Binder design against a HIT domain-containing protein

Target, a HIT domain-containing protein: MFNHEPDGYRCPFCRVLAGIDDEANTQRDIVLRTADAAALIAPRWWPNNHGHVLVVPTAHHENLYDLPDRYGHAVHDVVRRVAVAMRDSYGCDGVSTRQHNEPAGDQDVWHHHVHVFPRYVGDDLHGSTPYERFVPG

Starting binder: MVLRLVRAVQNARSPGARRRARRELLRYYRRLRREAAALAARLARLEAEGSPQALAVLLKLVKVEGDIIFVETWGRVDPETGRPRRDAQ

Computed backbone of the complex, before any changes:
């Protein structure tokens, strides 16, 4: 609903979940996979929030608006599991989640995804600029 | 931390400052390598036990491996030797 993906869209999440690696996403980045949702270490990192995770439905759904309840519930369950695991292991002070719809909402990949960020006091997530974690500067 | 250490090397204002920054980066890089090895061993045990803690350890391991690659790429460390790929000299 209110779709922006072009015809023939080469969805990076569908590709990596289908076993197709590239520079941004590899099979090793998939840290949890259920029938209806998966969690991946993100290809872009914020300077103080390394290792944030993207949680996606395993089926291709562009955005939140008409995401079937089955996938919405599965994504939420994985977000919770990832957030707890992140708090247990990263030493972060908290967790933020973010989800974007349409270009005006800052969506830039046409497959529903929830960011799970490790947060640290003073990390300035909202005022910092992300980078591709494997691209030389 | 890893970004700060790499930036300190990149932004060093003298050869002496750069050498000090590189020593700190390499010390941290060796610590990351030891941590990744320890996490991998722990993950193997937790998976064999069916432990619910396996996900937390896996997340940390993949993050630490990403930090190692970041140092190798942006900090110009040779993964074969654990030494700088190229000195500015």

All structures and binding outcomes here are computed predictions; none has been measured.

What happens to binding with the binder replacements L to W at position 59 and K to L at position 60?

Result: It likely falls sharply. In the starting design, L59 on the binder's third helix nestles among target V31, A85, M86 and Y90, while K60 rests on target S89. The new design cannot be placed reliably, but tryptophan may be too bulky for that nonpolar pocket.

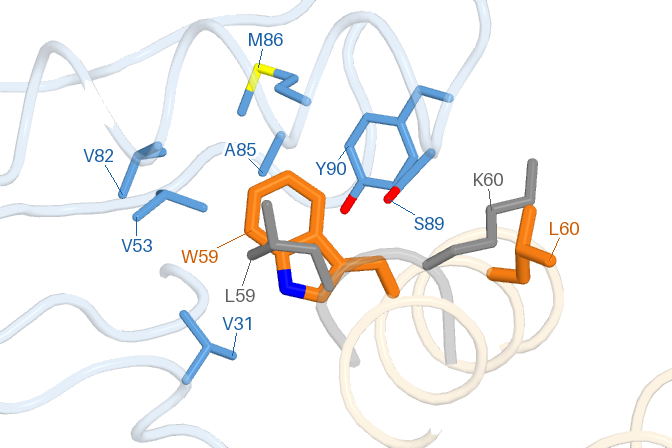
L to W at position 59 and K to L at position 60, old side chains gray and new orange, with target residues including V31, S89 and Y90 in blue. The close-ups each come from a single predicted structure, whose polar contacts are dashed; only those that persist from model to model count as bonds in the text.

Do Q to M at position 53, D to A at position 67 and F to E at position 70 improve or worsen binding?

Result: They greatly worsen predicted binding. Alanine cannot keep D67's hydrogen bond to target H50. E70 hydrogen-bonds to target Y131 and touches R133, which apparently fails to make up for that loss and the missing aromatic ring. Position 53 makes no lasting contact either way.

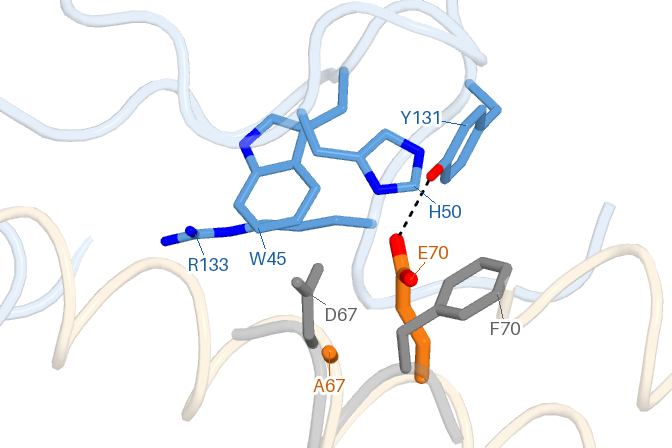
F to E at position 70 and D to A at position 67, with target H50, Y131 and R133.

Do L to K at position 59 and G to A at position 66 undermine what the starting design does well?

Result: Yes, predicted binding suffers badly. The binder sits differently, with K59 near target A85, D88 and S89 and away from V31, M86 and Y90. The pocket probably disfavors a buried charge. Position 66 only grazes the target before and after.

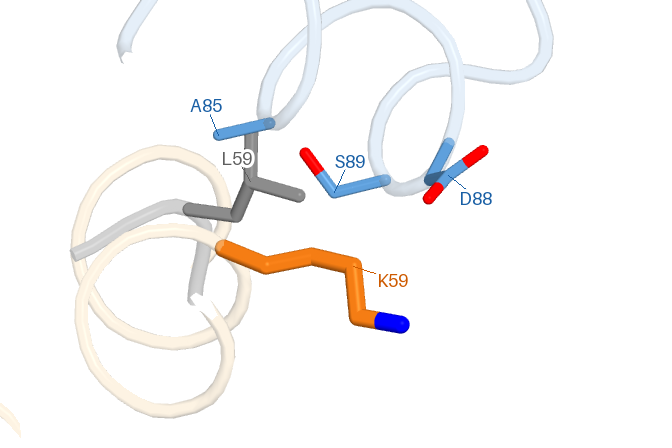
L to K at position 59, with the old binder overlaid on the new pose near target A85, D88 and S89.

Does the design with L to Q at position 58 and K to E at position 63 bind more tightly?

Result: No, predicted binding is weaker. Q58 still meets target V31, though a polar amide is a poorer partner for valine. K63 lies against target H50, G51 and Y90, whereas E63 keeps only Y90, suggesting that lysine's length or charge matters.

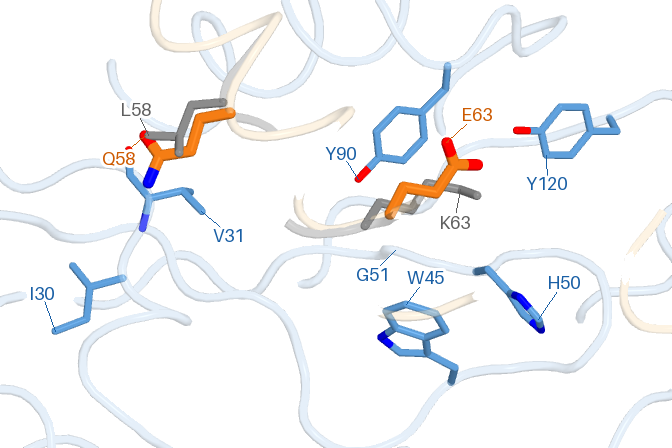
K to E at position 63 and L to Q at position 58, with target V31, H50 and Y90.

What is the verdict on L to Y at position 3, T to V at position 73 and V to M at position 77?

Result: Favorable, with stronger predicted binding. Y3, on the first helix, keeps leucine's contact with target P47 and also reaches Y131. V73 stays on target P136, a nonpolar ring that may prefer valine to threonine. Loop position 77 has no stable contact before or after. Elsewhere, binder V62 gains target R28, binder F70 gains target R133, and binder W74 hydrogen-bonds to the R133 backbone. No replacement earns sole credit, and all three carry forward as the current lead.

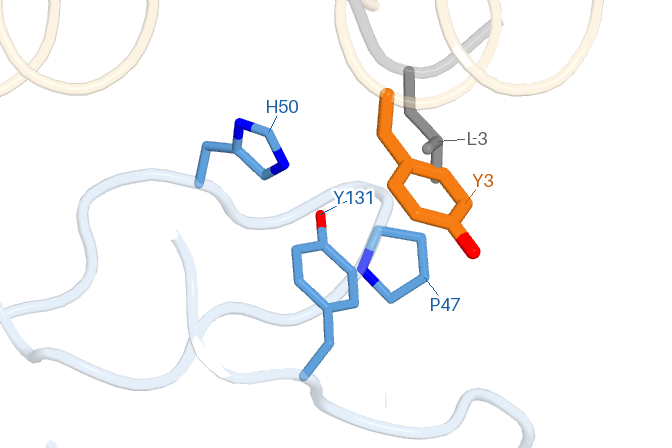
L to Y at position 3, with target P47, H50 and Y131.

What happens to binding with M to Q at position 1, L to A at position 55 and K to F at position 63?

Result: It likely drops steeply, and no dependable bound arrangement emerges. Alanine is probably too small to cover target L32, R81 and A85 as L55 does, and a rigid ring may fit poorly in K63's place. Binder M1 only brushes target P47 to begin with.

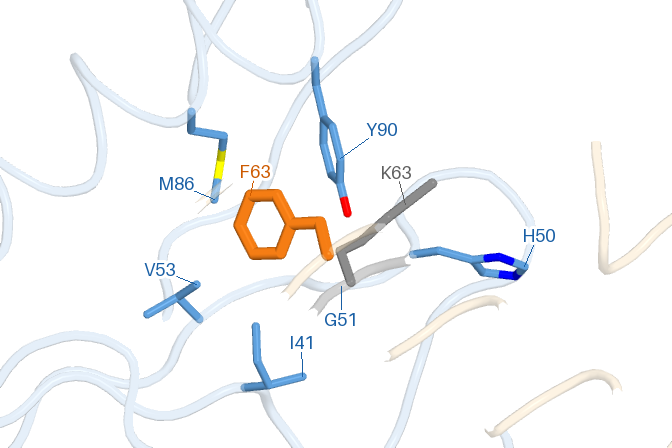
K to F at position 63, with target H50, G51 and Y90.

Do Y to L at position 3 and F to Y at position 70 improve or worsen binding?

Result: They make predicted binding much worse. L3 retains target P47 but loses Y131, while Y70 retains target Y131 but loses H50 and R133. Binder V62 and W74 also shed contacts. Either replacement, or the pair, could be responsible.

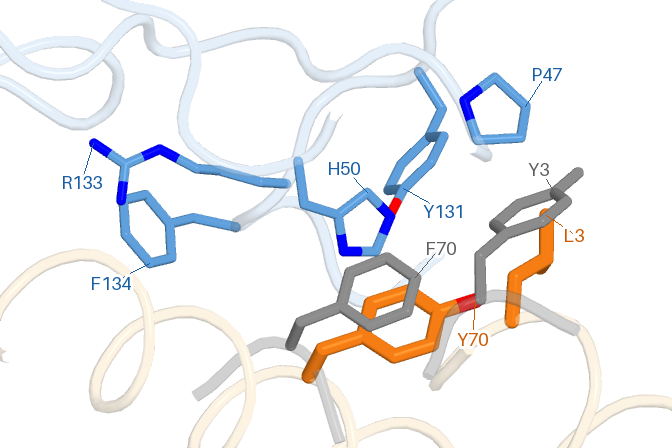
F to Y at position 70 and Y to L at position 3, with target P47, H50 and Y131.

Do L to M at position 59 and V to R at position 62 undermine the current lead?

Result: No, they build on its predicted binding. M59 keeps target V31, A85, M86 and Y90 and trades I41 for V82, perhaps because its unbranched chain adapts to the pocket. R62 gives up target V31, stays against I41 and R28, and adds a hydrogen bond to the R28 backbone, which may offset having two positive charges close together. Binder L55 also gains target V31, and binder K60 gains target Y90. Their separate effects are unknown, and both replacements join the current lead.

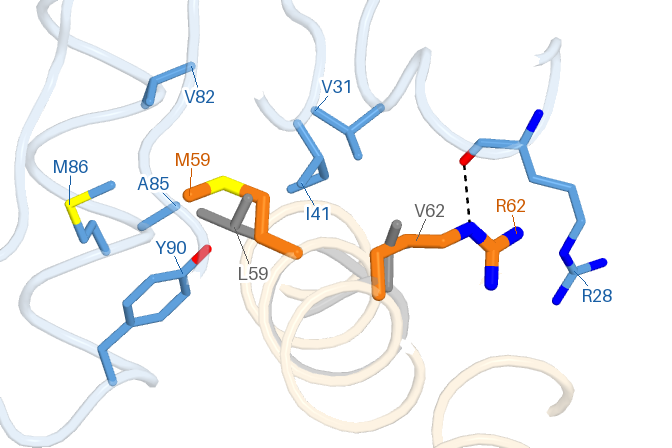
L to M at position 59 and V to R at position 62, with target R28, V82 and Y90.

Does the design with R to A at position 34, F to Y at position 70 and W to Y at position 74 bind more tightly?

Result: No, predicted binding is essentially unchanged, so the current lead stands. Position 34 has no steady contact, and Y70 keeps target H50 and Y131. Y74 largely forfeits tryptophan's contacts with target Y131, V135, P136 and G137, including a backbone hydrogen bond, and binder Y3 loses target Y131. The contacts do not explain why this costs so little.

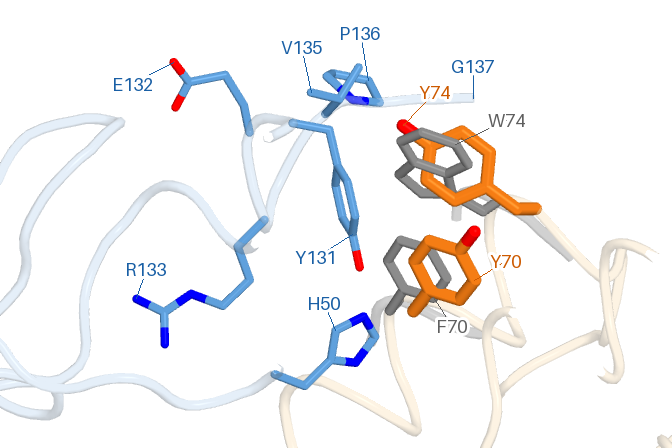
W to Y at position 74 and F to Y at position 70, with target H50, Y131 and V135.

What is the verdict on M to L at position 1, R to K at position 62 and G to A at position 66?

Result: Unfavorable, with far weaker predicted binding. L1 loses methionine's contact with target N48, but K62 preserves the hydrogen bond to target R28. A66 now presses on target W45, which glycine only skims. The added methyl may nudge the helix, since binder L55, K60 and K63 all lose some contact.

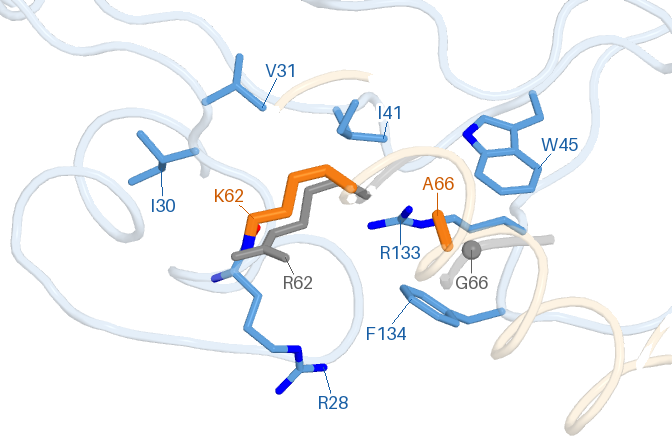
R to K at position 62 and G to A at position 66, with target R28, I41 and W45.

What happens to binding with M to Y at position 1 and K to D at position 63?

Result: It likely goes down. Y1 leaves target N48 and merely brushes P47. D63 keeps lysine's neighbors and hydrogen-bonds to target H50, but binder D67 loses its own bond there. The two aspartates, a helical turn apart, may repel each other or compete for the histidine.

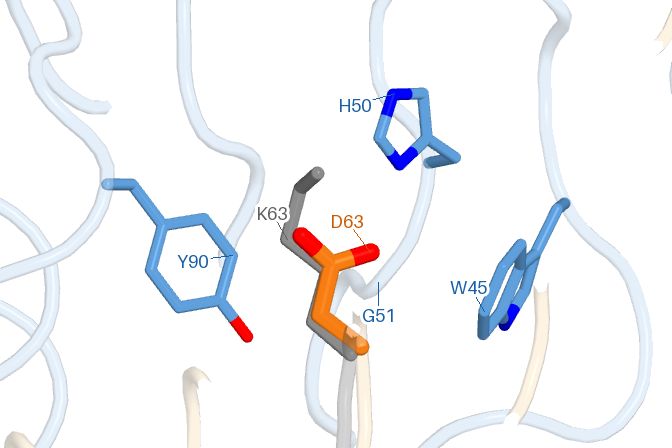
K to D at position 63, with target H50, G51 and Y90.

Do V to G at position 2, A to W at position 56 and E to Q at position 65 improve or worsen binding?

Result: They are predicted to worsen it severely. Q65 reduces a salt bridge with target R28 to a hydrogen bond, perhaps leaving that arginine and binder R62 without a balancing charge. W56 spreads over target A85, D88 and S89 but lacks A56's backbone hydrogen bond to S89. G2 loses a faint touch on target H50.

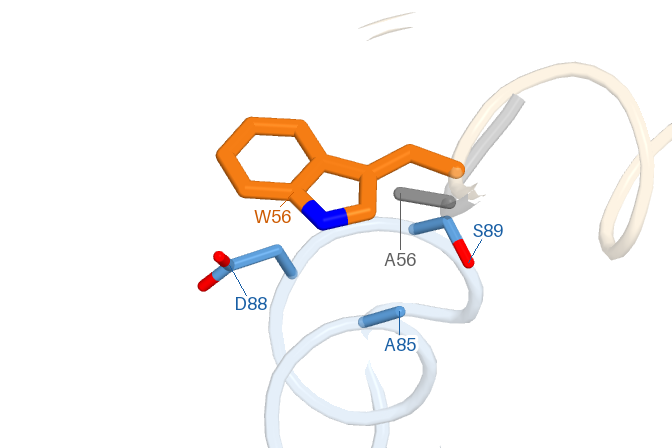
A to W at position 56, with target A85, D88 and S89.

Do L to R at position 55 and V to I at position 73 undermine the current lead?

Result: Yes, predicted binding is far weaker, and the binder's placement becomes uncertain. Arginine would bring a positive charge to L55's site among target V31, L32 and A85, beside the positive R81. That seems a likelier cause than a slightly larger side chain at target P136.

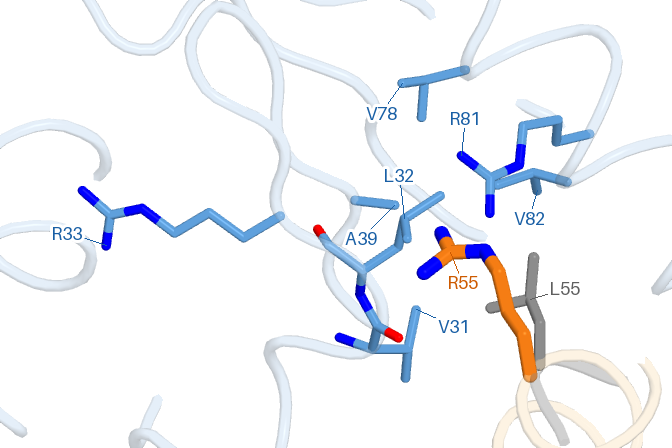
L to R at position 55, overlaid on the earlier design's pose near target V31, L32 and R81.

Does the design with M to F at position 59, K to R at position 60 and D to N at position 67 bind more tightly?

Result: No, it is expected to bind much more weakly. F59 loses target M86 and Y90, and binder L55 loses target V31, L32 and R81, as though the stiff ring keeps the helix from seating. R60 swaps its packing against target S89 and Y90 for a hydrogen bond to the S89 backbone. N67 still bonds to target H50.

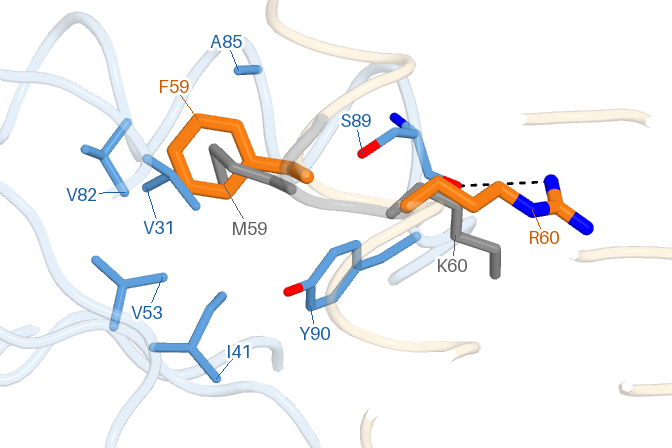
M to F at position 59 and K to R at position 60, with target V82, S89 and Y90.

What is the verdict on V to T at position 2 and D to I at position 67?

Result: Unfavorable, with weaker predicted binding. T2, like valine, only grazes target H50. I67 lies against target W45 and H50 but cannot form aspartate's hydrogen bond, suggesting that this histidine prefers a polar partner.

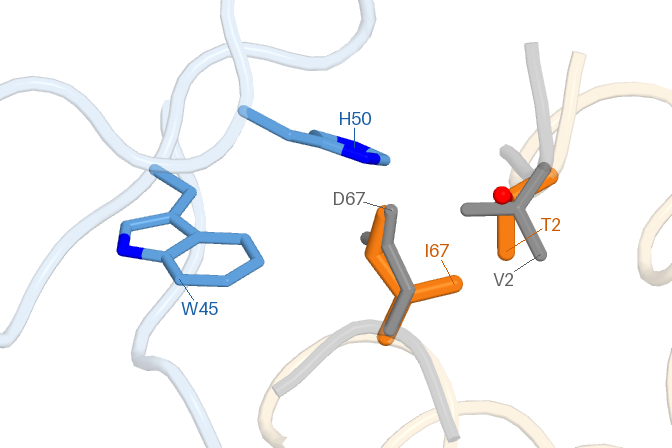
D to I at position 67 and V to T at position 2, with target W45 and H50.

What happens to binding with L to D at position 55, E to P at position 65 and F to R at position 70?

Result: It likely plunges, with no trustworthy complex to inspect. The replacements remove the leucine against target V31 and L32, the charge paired with target R28, and the ring against target H50 and Y131. Proline may also distort the third helix.

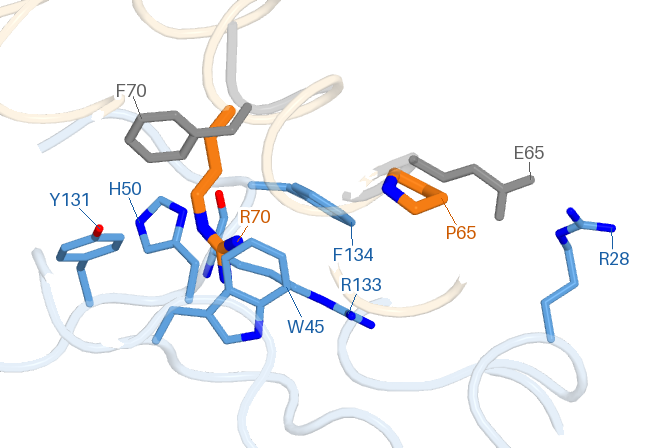
F to R at position 70 and E to P at position 65, overlaid on the earlier design's pose near target R28, H50 and Y131.

Do L to D at position 55 and R to A at position 62 improve or worsen binding?

Result: Predicted binding is far worse. D55 forms a salt bridge with target R81 but abandons V31, L32 and A85. A62 keeps target I41 and loses R28. The new charge pair apparently cannot repay the lost packing and hydrogen bond.

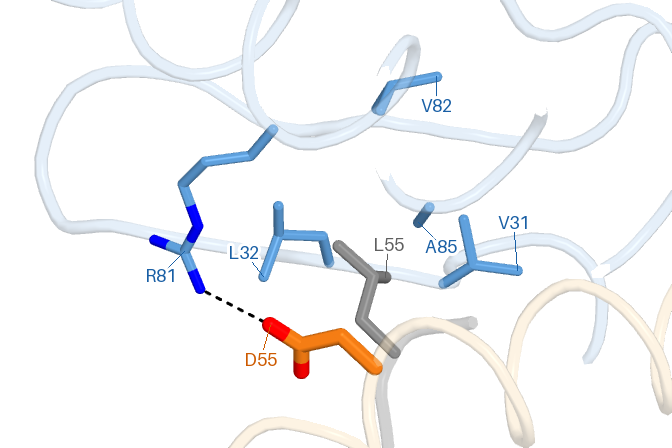
L to D at position 55, with target V31, L32 and R81.

Do M to I at position 1, R to M at position 62 and K to I at position 63 undermine the current lead?

Result: Yes, modelled binding weakens greatly. I1 leaves target N48. M62 and I63 keep the old neighbors, but the hydrogen bond to target R28 disappears, and binder M59 loses target V82. Nonpolar contact alone may be insufficient along this stretch.

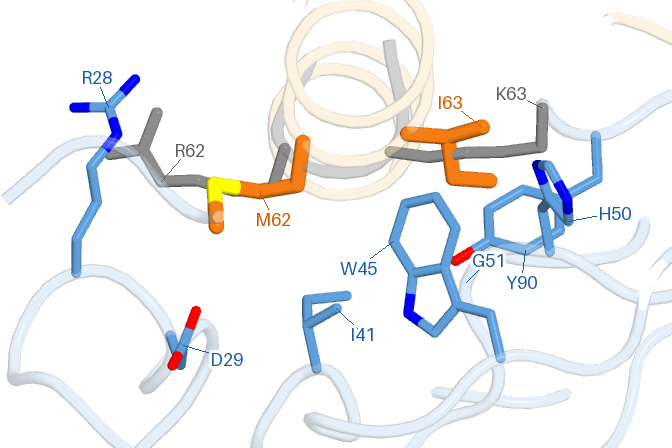
R to M at position 62 and K to I at position 63, with target R28, H50 and Y90.

Does the design with L to A at position 55 and K to M at position 60 bind more tightly?

Result: No, predicted binding is weaker. M60 preserves lysine's contacts with target S89 and Y90, whereas A55 scarcely reaches target V31 and L32 and loses R81 and A85. The missing leucine bulk is the more plausible cause.

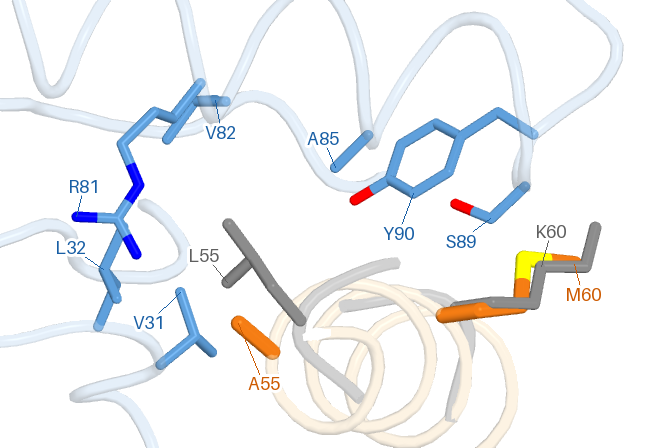
L to A at position 55 and K to M at position 60, with target L32, R81 and S89.

The best design overall carries L to Y at position 3, L to M at position 59, V to R at position 62, T to V at position 73 and V to M at position 77. It is predicted to bind far better than the starting design, with a confidently modelled interface.

Final binder: MVYRLVRAVQNARSPGARRRARRELLRYYRRLRREAAALAARLARLEAEGSPQALAVLMKLRKVEGDIIFVEVWGRMDPETGRPRRDAQ

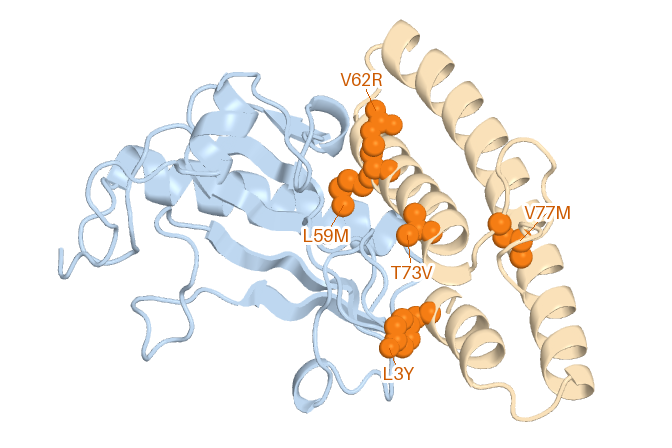
The whole final complex, with the target pale blue, the binder pale orange and side chains that differ from the start as orange spheres.

The predictions favor an interface carried mainly by the binder's third helix, although replacements made in groups leave each position's preference an inference. At its nonpolar core, they favor leucine at 55 against target V31, L32, R81 and A85, leucine at 58 against target V31, and flexible methionine at 59 in the pocket lined by target V82, M86 and Y90. Positions 56 and 66 appear best kept small.

Beside that core, the predictions favor polar side chains: binder R62 and E65 engaging target R28, the long binder lysines K60 and K63 along target Y90, and a hydrogen-bonding residue such as D67 facing target H50. Farther along, they favor aromatic or nonpolar residues, with binder Y3 on target P47, binder F70 on target Y131, and binder V73 and W74 around target P136. Tyrosines at 70 and 74 are tolerated in one combination.

Designs with weaker predicted binding suggest what to avoid: small or charged residues at 55, aromatic or charged residues at 59, added bulk at 56 or 66, acidic or nonpolar residues at 63, charge at 70, and loss of the polar links to target R28 and H50.